Student: Which surface of the target, a response regulator from Lysobacter, does this minibinder cover?

Target: MRLLIVEDELPLAEVMAAGLEASGYHVWHTDNVSHAIALADEHRFDCAVLDVELGQQSGCEVADHLVAIKLPFFFATGAGDGAIPARLAAYSVLAKPFTLAKLVSFIERIATPQ

Starting binder: SLSREEREALLLERARRRLSPLVVAWFERDVIPYLSDEDLDAAIEAMRPGAPQIAVDDAVLTYSPSPPGSRARR

Structure prediction before any mutation:
């Protein structure tokens, strides 16, 4: 299963990716909207995990693209993150902090096998 | 009993054995100074000698602030 993680805190993304790869996933990660969209267009991912806040950018911009290309995703949000706009309110949200087990359970529920 | 400073040093020593230098540097700079005493002690226990790697990784995921940059990026 191929996963895209969009997270601007590189050490956090590293720990998430390592744990997911140890669980048998193939993981790509990036810290910005433009690269996330490019990766989603260049590769076939089964699921994406989107941080709502990407420094000065919003993961909701990535989400808009993923909706258009029908790539399953969910948001990962923490306290103090900006609101998810109404157009995206129906998509699943994993609250930070979370364990690897909870991350995996969300991925398995939301991903579409290819 | 150990001081706050001694507990922080203990956590960093344990983290260096199990986590990459990138993660350890970030933990020291951006995470540990902002942990409550309770969370600091829980993280120390999670990284005890012999702990499975998933427990160590979960401690990083559980106790890192999110988004962590609002406090750490000055």
């Amino acid at each position: 299963m191929r996963l895209l993680i969009v997270e601007d805190e590189l050490p956090l993304a590293e720990v998430m990716a390592a744990g997911l790869e140890a669980s048998g996933y193939h993981v790509w990660h990036t810290d910005n909207v433009s690269h996330a969209i490019a990766l989603a267009d260049e590769h076939r991912f089964d699921c994406a995990v989107l941080d709502v806040e990407l420094g000065q950018q919003s993961g909701c911009e990535v989400a808009d693209h993923l909706v258009a290309i029908k790539l399953p995703f969910f948001f990962a949000t923490g306290a103090g993150d900006g609101a998810i706009p109404a157009r995206l309110a129906a998509y699943s949200v994993l609250a930070k902090p979370f364990t690897l087990a909870k991350l995996v359970s969300f991925i398995e529920r939301i991903a579409t096998p290819q | 009993s150990l001081s706050r400073e001694e507990r922080e040093a203990l956590l960093l020593e344990r983290a260096r054995r199990r986590l990459s230098p990138l993660v350890v540097a970030w933990f020291e700079r951006d995470v540990i100074p902002y942990l409550s005493d309770e969370d600091l002690d829980a993280a120390i226990e999670a990284m005890r000698p012999g702990a499975p790697q998933i427990a160590v990784d979960d401690a990083v995921l559980t106790y890192s602030p999110s988004p962590p940059g609002s406090r750490a990026r000055r």

Tutor: Mainly a helix carrying L10, P11, E14 and V15, with E9 just before it and a neighbouring patch at T99 and L100. The binder's second helix faces the E9 end, and its fourth spans V15 and L100. Every structure and outcome here is computed, not measured. Each trial is compared with the parent sequence, the best binder so far.

Student: Could D57S+L61F cost the binder some of its predicted grip?

Tutor: Yes, the modelled grip loosens greatly. Both original residues lie in the fourth helix, against the target's V15 and L100, and the variant has no reliable placement. Phenylalanine may be too bulky or serine too small; the pair cannot tell us which.

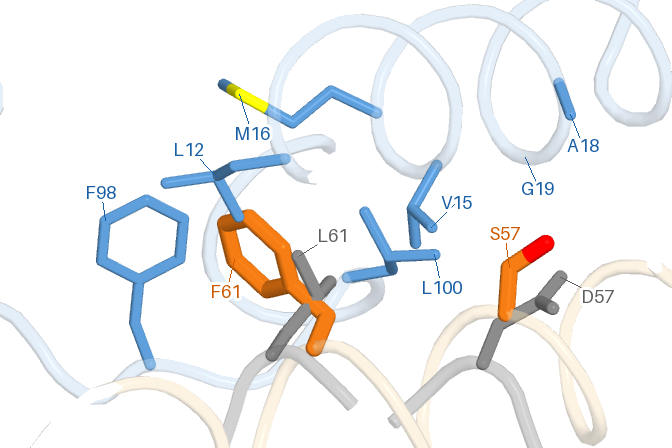
D57S+L61F near target V15, F98 and L100, with old side chains gray, new ones orange and target residues blue. These views use one predicted model apiece and draw its polar contacts as dashes; the description keeps to bonds found in a majority of the models.

Student: Suppose we introduce L22V+V60G. What happens to predicted binding?

Tutor: It decreases sharply, and the docking becomes uncertain. Binder L22 rests on the target's L10 and P11, and V60 on its V15. Both mutations remove hydrophobic surface, and glycine may also destabilize the fourth helix.

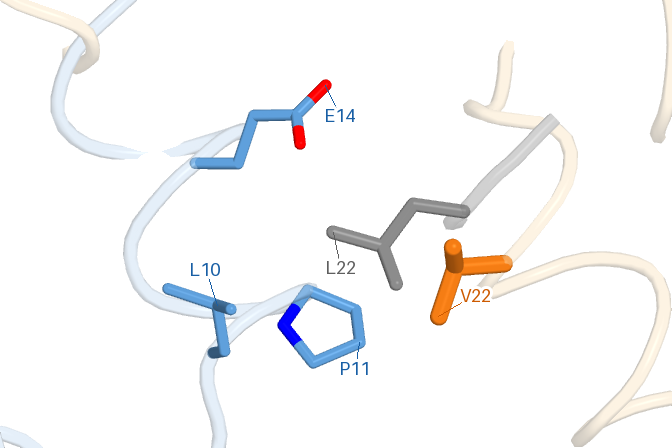
L22V, overlaid on the parent's pose, beside target L10, P11 and E14.

Student: Is I54E+D57Y tolerated without loss of modelled affinity?

Tutor: Yes, and predicted affinity even improves, so this becomes the parent sequence. Binder E54 still touches target L100. Y57 gives up L100 but lies across target V15, A18 and G19, while binder V23 gains target E14. Small alanine and glycine side chains leave a flat surface that plausibly suits a ring, though either mutation could contribute.

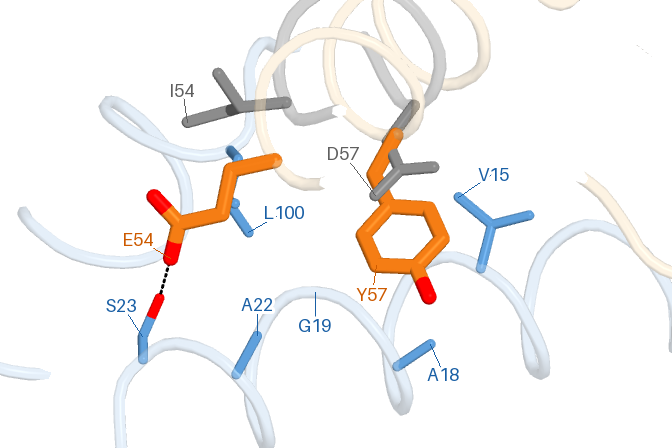
I54E+D57Y with target V15, A18, G19 and L100.

Student: Does V60L+T62A weaken the modelled interaction?

Tutor: Yes, it is predicted to weaken. Leucine meets target V15 as valine does, and alanine loses threonine's faint touch on target F98. Binder L61 actually gains F98, so the contacts offer no clear explanation.

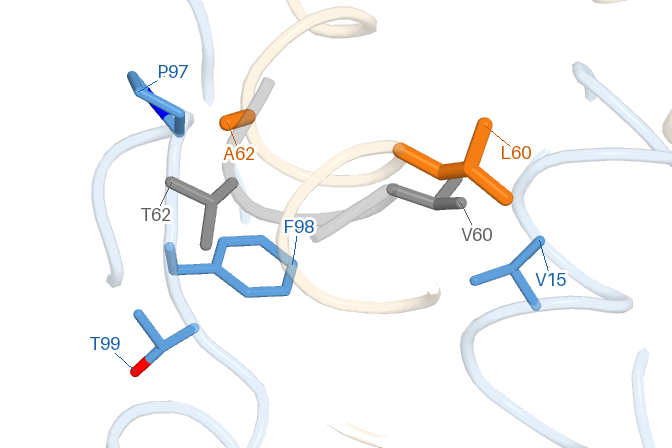
V60L+T62A near target V15, P97 and F98.

Student: Could Y57M+V60P cost some of the expected grip?

Tutor: Yes, the predicted grip loosens drastically, leaving no trustworthy arrangement. Methionine replaces the ring covering target V15, A18 and G19. Proline, which cannot donate a backbone hydrogen bond, probably distorts the fourth helix right over V15.

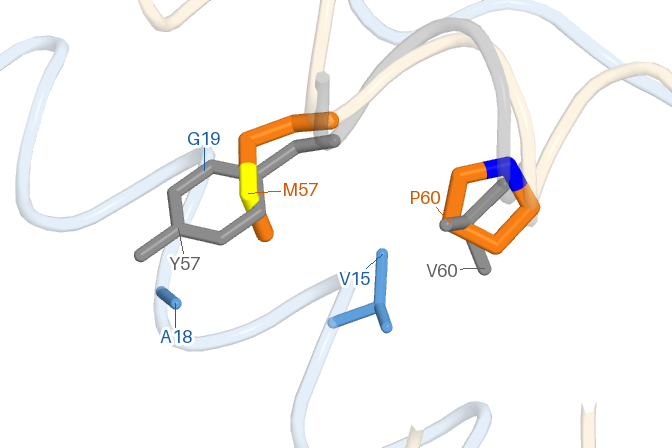
Y57M+V60P facing target V15, A18 and G19.

Student: What happens to computed binding with S20R+V23N?

Tutor: It falls steeply, and the binder finds no convincing position. In the parent, loop residue S20 hydrogen-bonds to target E14, and V23 nestles against target P11, E14 and V15. Arginine's charge suits glutamate, but it may be too long here, and asparagine puts a polar group on a largely hydrophobic spot.

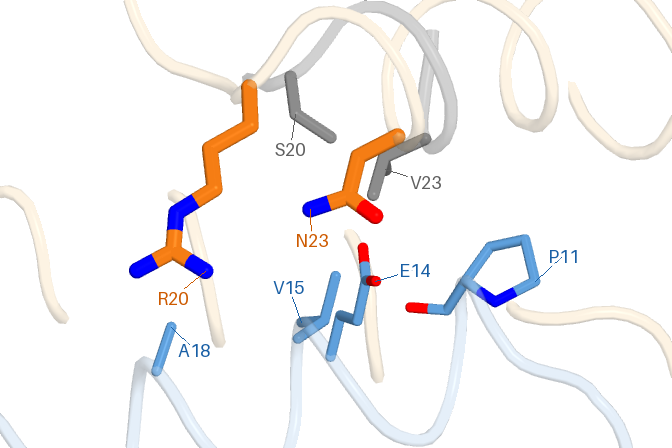
S20R+V23N around target P11, E14 and V15.

Student: Is Y57R+S64K tolerated, as far as predicted affinity goes?

Tutor: No, some modelled affinity is lost. Arginine reaches the same target residues as tyrosine, V15, A18 and G19, while position 64 trades a glancing contact with target L12 for one with P97. A flexible, charged chain may cover that flat patch less well than a ring, but the lysine could also be responsible.

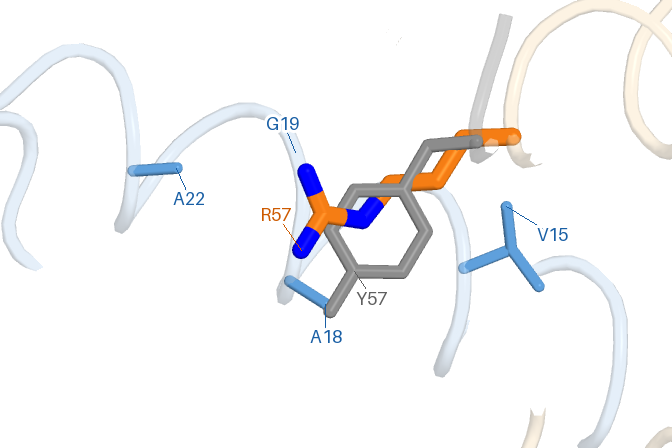
Y57R over target V15, A18 and G19.

Student: Does L61K+R71P weaken the computed interaction?

Tutor: Yes, the predicted interaction is much weaker, with no dependable pose. Binder R71 sits in a loop and only grazes target E9, whereas L61 presses on target V15. Placing a charge in those hydrophobic surroundings is the likelier problem.

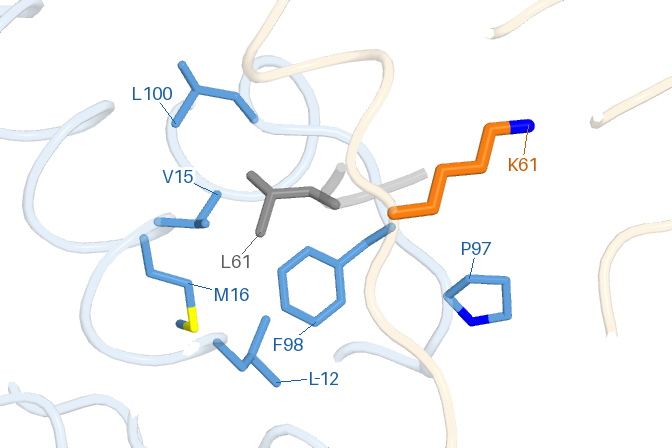
L61K among target L12, V15, M16, F98 and L100.

Student: Could L61Y+S66A loosen the modelled grip?

Tutor: Yes, the predicted grip loosens markedly. Neither residue at loop position 66 makes lasting contact with the target, which points toward the tyrosine. It touches target L12, M16 and F98 as well as V15, but wider contact need not mean better fit: the ring may crowd this pocket or bury its hydroxyl.

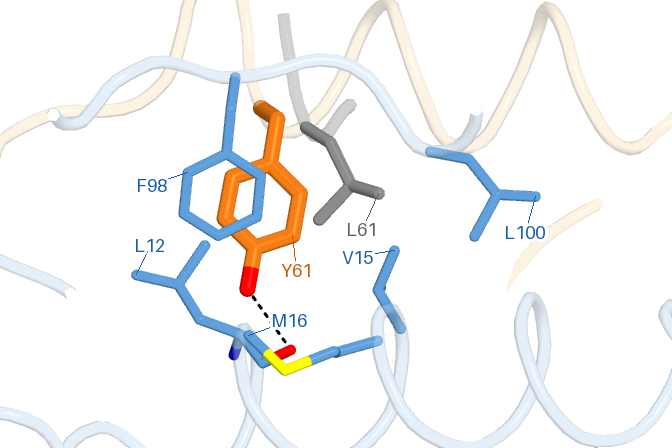
L61Y with target L12, V15, M16 and F98.

Student: If I introduce D58S+P65G, what is binding expected to do?

Tutor: Predicted binding increases, and both mutations enter the parent sequence. Serine keeps aspartate's hydrogen bond to the backbone of target L100, though it stops leaning on T99. G65 brushes target P97, and binder L61 gains target F98. Making that bond without a charge may help, as may freeing the end of the fourth helix from proline.

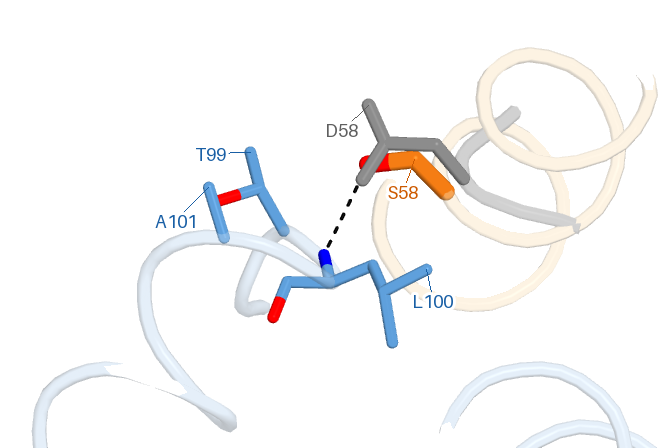
D58S beside target T99, L100 and A101.

Student: Is E54M+L61N tolerated without loss of predicted affinity?

Tutor: No, modelled affinity drops heavily and the binder's placement is unclear. Methionine seems a reasonable neighbour for target L100, which E54 touches. Asparagine is more suspect, because it replaces a leucine now enclosed by the target's hydrophobic V15, M16, F98 and L100.

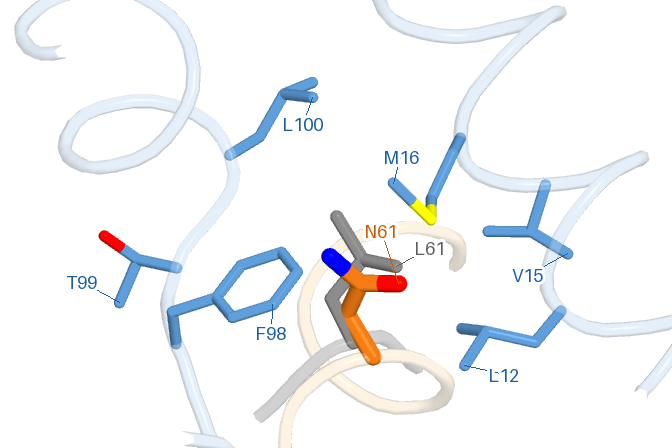
L61N amid target V15, M16, F98 and L100.

Student: Does E54G+S58I weaken the expected interaction?

Tutor: Yes, severely in the prediction, with no credible complex. Both positions hold target L100, E54 by packing and S58 by a hydrogen bond to its backbone. Glycine has no side chain to pack, and isoleucine's cannot hydrogen-bond, so both attachments are presumably lost.

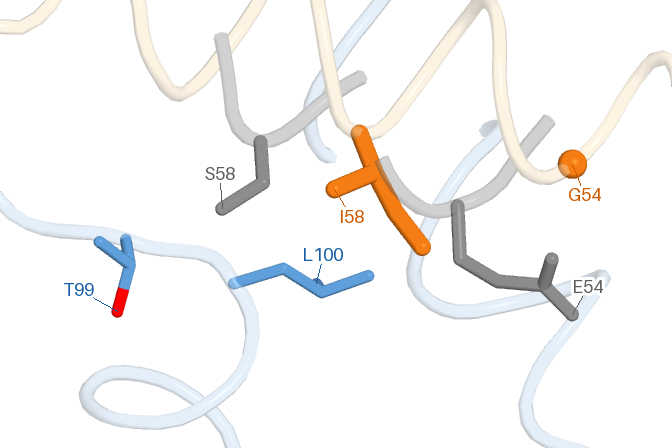
E54G+S58I next to target T99 and L100.

Student: Could L61N+T62N cost the binder some computed grip?

Tutor: Yes, the predicted grip is far looser, and no pose stands out. Binder T62 only skims target P97, F98 and T99, while L61 fills the hydrophobic pocket. Asparagine at 61 now fares badly with two different partners, strengthening the case against a polar residue there.

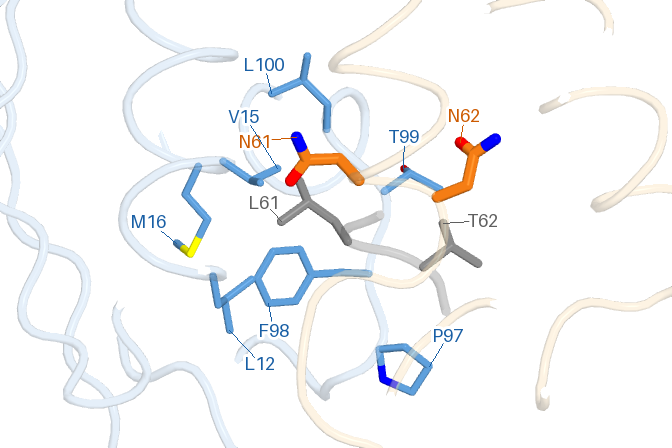
L61N+T62N near target V15, M16, P97, F98 and L100.

Student: Say we introduce W26Y+E54D. What happens to modelled binding?

Tutor: It decreases. In the second helix, W26 hydrogen-bonds to target E9 and lies on E9 and P11; tyrosine contacts P11 and L12 but loses that bond. The shorter aspartate hardly reaches target L100. Either loss could matter, and binder S58 picking up target T99 does not appear to compensate.

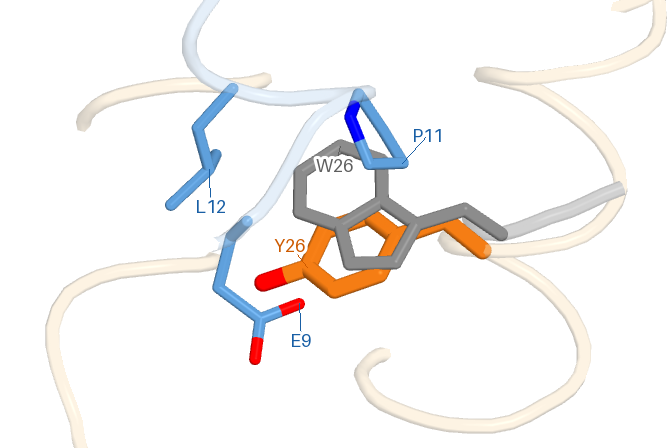
W26Y beside target E9, P11 and L12.

Student: Is L2M+L22E tolerated without loss of computed affinity?

Tutor: Yes, predicted affinity is about unchanged, and the parent sequence stays. Loop position 2 has no persistent target contact either way. Glutamate at 22 gives up packing on target L10 and P11 and sits near the like-charged target E14. The contacts don't explain why that costs so little, but leucine seems dispensable here.

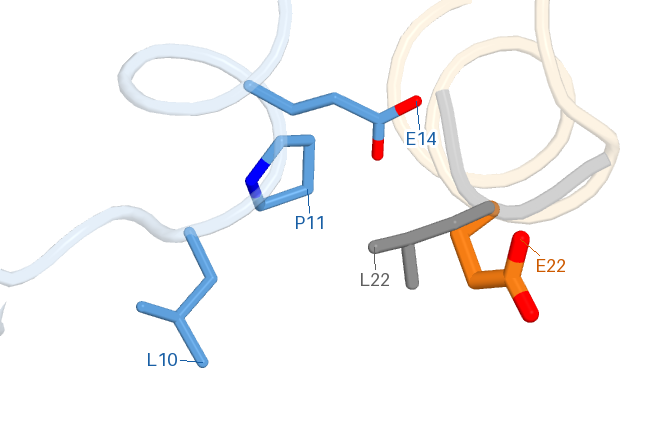
L22E near target L10, P11 and E14.

Student: Does L22W+W26M weaken the predicted interaction?

Tutor: Yes, the modelled interaction weakens greatly. W22 still covers target L10 and P11, M26 still meets target E9 and P11, and binder L61 gains target L12. The hydrogen bond to E9 disappears, however, as it does with tyrosine. That suggests W26 matters, although the bulk at 22 may also hurt.

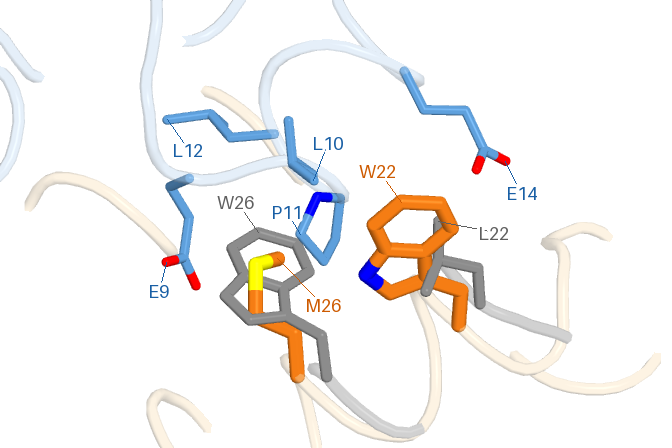
L22W+W26M against target E9, L10 and P11.

Student: Could L61Y+T62I cost some of the modelled grip?

Tutor: Yes, a great deal of predicted grip goes. Tyrosine keeps target V15, M16 and F98 but exchanges L100 for L12, and I62 loses the light touch on F98. With a second partner giving the same outcome, the ring looks poorly matched to this pocket.

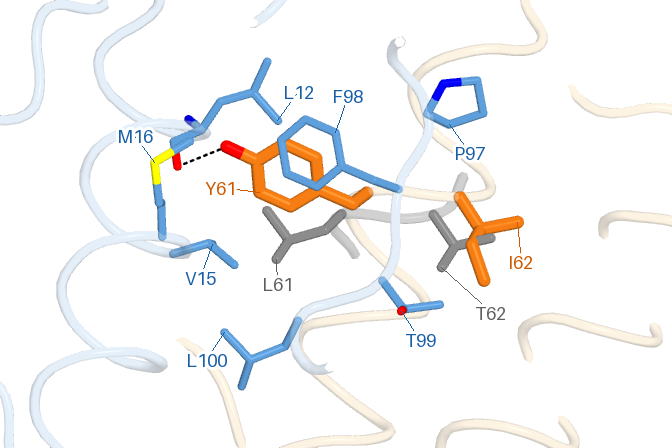
L61Y+T62I with target L12, V15, M16, F98 and L100.

Student: What happens to predicted binding if I introduce L22R+L61I?

Tutor: It increases, making this the parent sequence. R22 keeps target L10, releases P11 and forms a salt bridge with target E14. I61 retains leucine's four target neighbours, V15, M16, F98 and L100, and binder T62 now hydrogen-bonds to the backbone of F98. The charge pairing may help, or the altered branching may seat the helix better; the trial does not separate them.

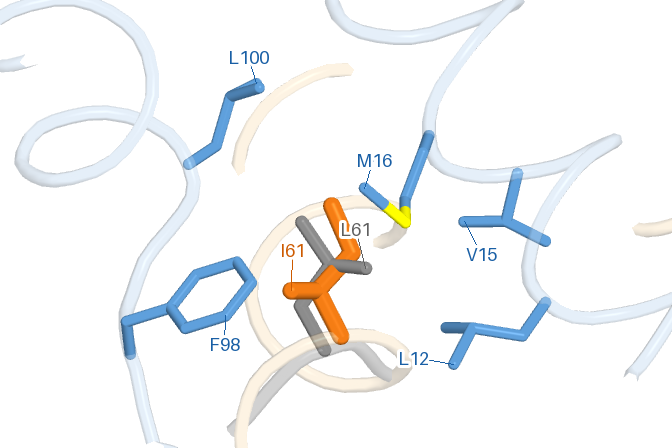
L61I among target V15, M16, F98 and L100.

Student: Is S20T+I61V tolerated without loss of expected affinity?

Tutor: No, predicted affinity declines. Threonine preserves the hydrogen bond to target E14. Valine, one carbon smaller than isoleucine, loses target V15 while gaining L12, and binder E54 comes away from target L100. An underfilled pocket is a plausible reading.

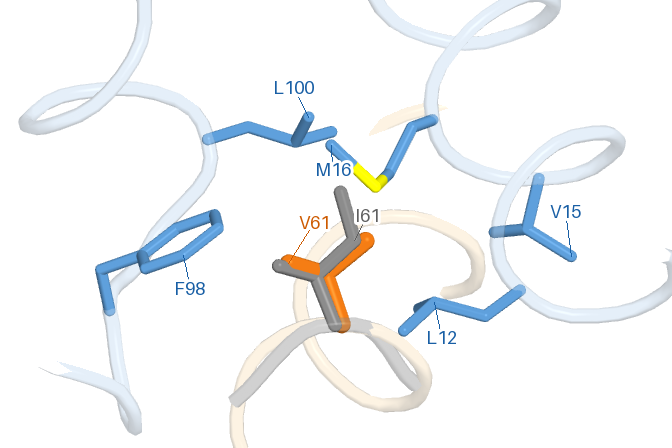
I61V with target L12, V15, M16, F98 and L100.

Student: Which design comes out best overall?

Tutor: The one carrying L22R+I54E+D57Y+D58S+L61I+P65G. It is predicted to bind far better than the starting binder, with a confidently modelled interface.

Final binder: SLSREEREALLLERARRRLSPRVVAWFERDVIPYLSDEDLDAAIEAMRPGAPQEAVYSAVITYSGSPPGSRARR

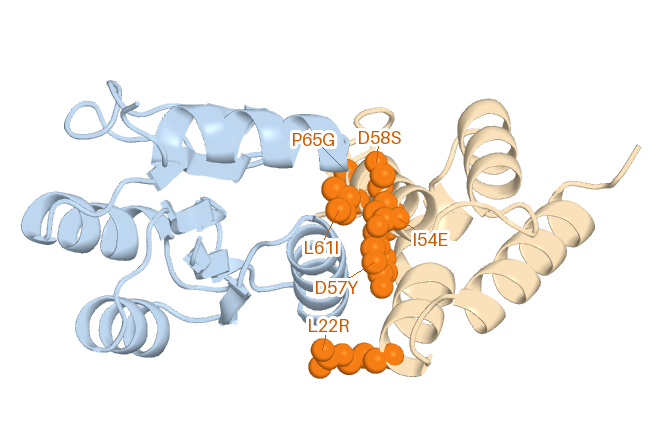
The final complex, with the target pale blue, the binder pale orange and side chains that differ from the start as orange spheres.

Student: So what does this target want from a binder?

Tutor: The mutations come in pairs, so individual preferences are inferences. The clearest is at binder position 61, where the predictions favor isoleucine or leucine in the target's V15, M16, F98 and L100 pocket. Designs with aromatic, polar or charged residues there fare far worse, and valine seems too small.

Around that anchor, they favor valines at 23 and 60 against target V15, tyrosine at 57 over target A18 and G19, and a side chain at 54 long enough to reach target L100. Serine at 58 and threonine at 62 supply hydrogen bonds to the target's backbone.

At the acidic end, the predictions favor tryptophan at 26 bonding to target E9, and serine at 20 and arginine at 22 engaging target E14, though 22 also tolerates glutamate. Binder D30 remains near the like-charged E9, untested. They argue against glycine or proline at 60, a polar residue at 23, and side chains at 26 or 58 that give up their hydrogen bonds.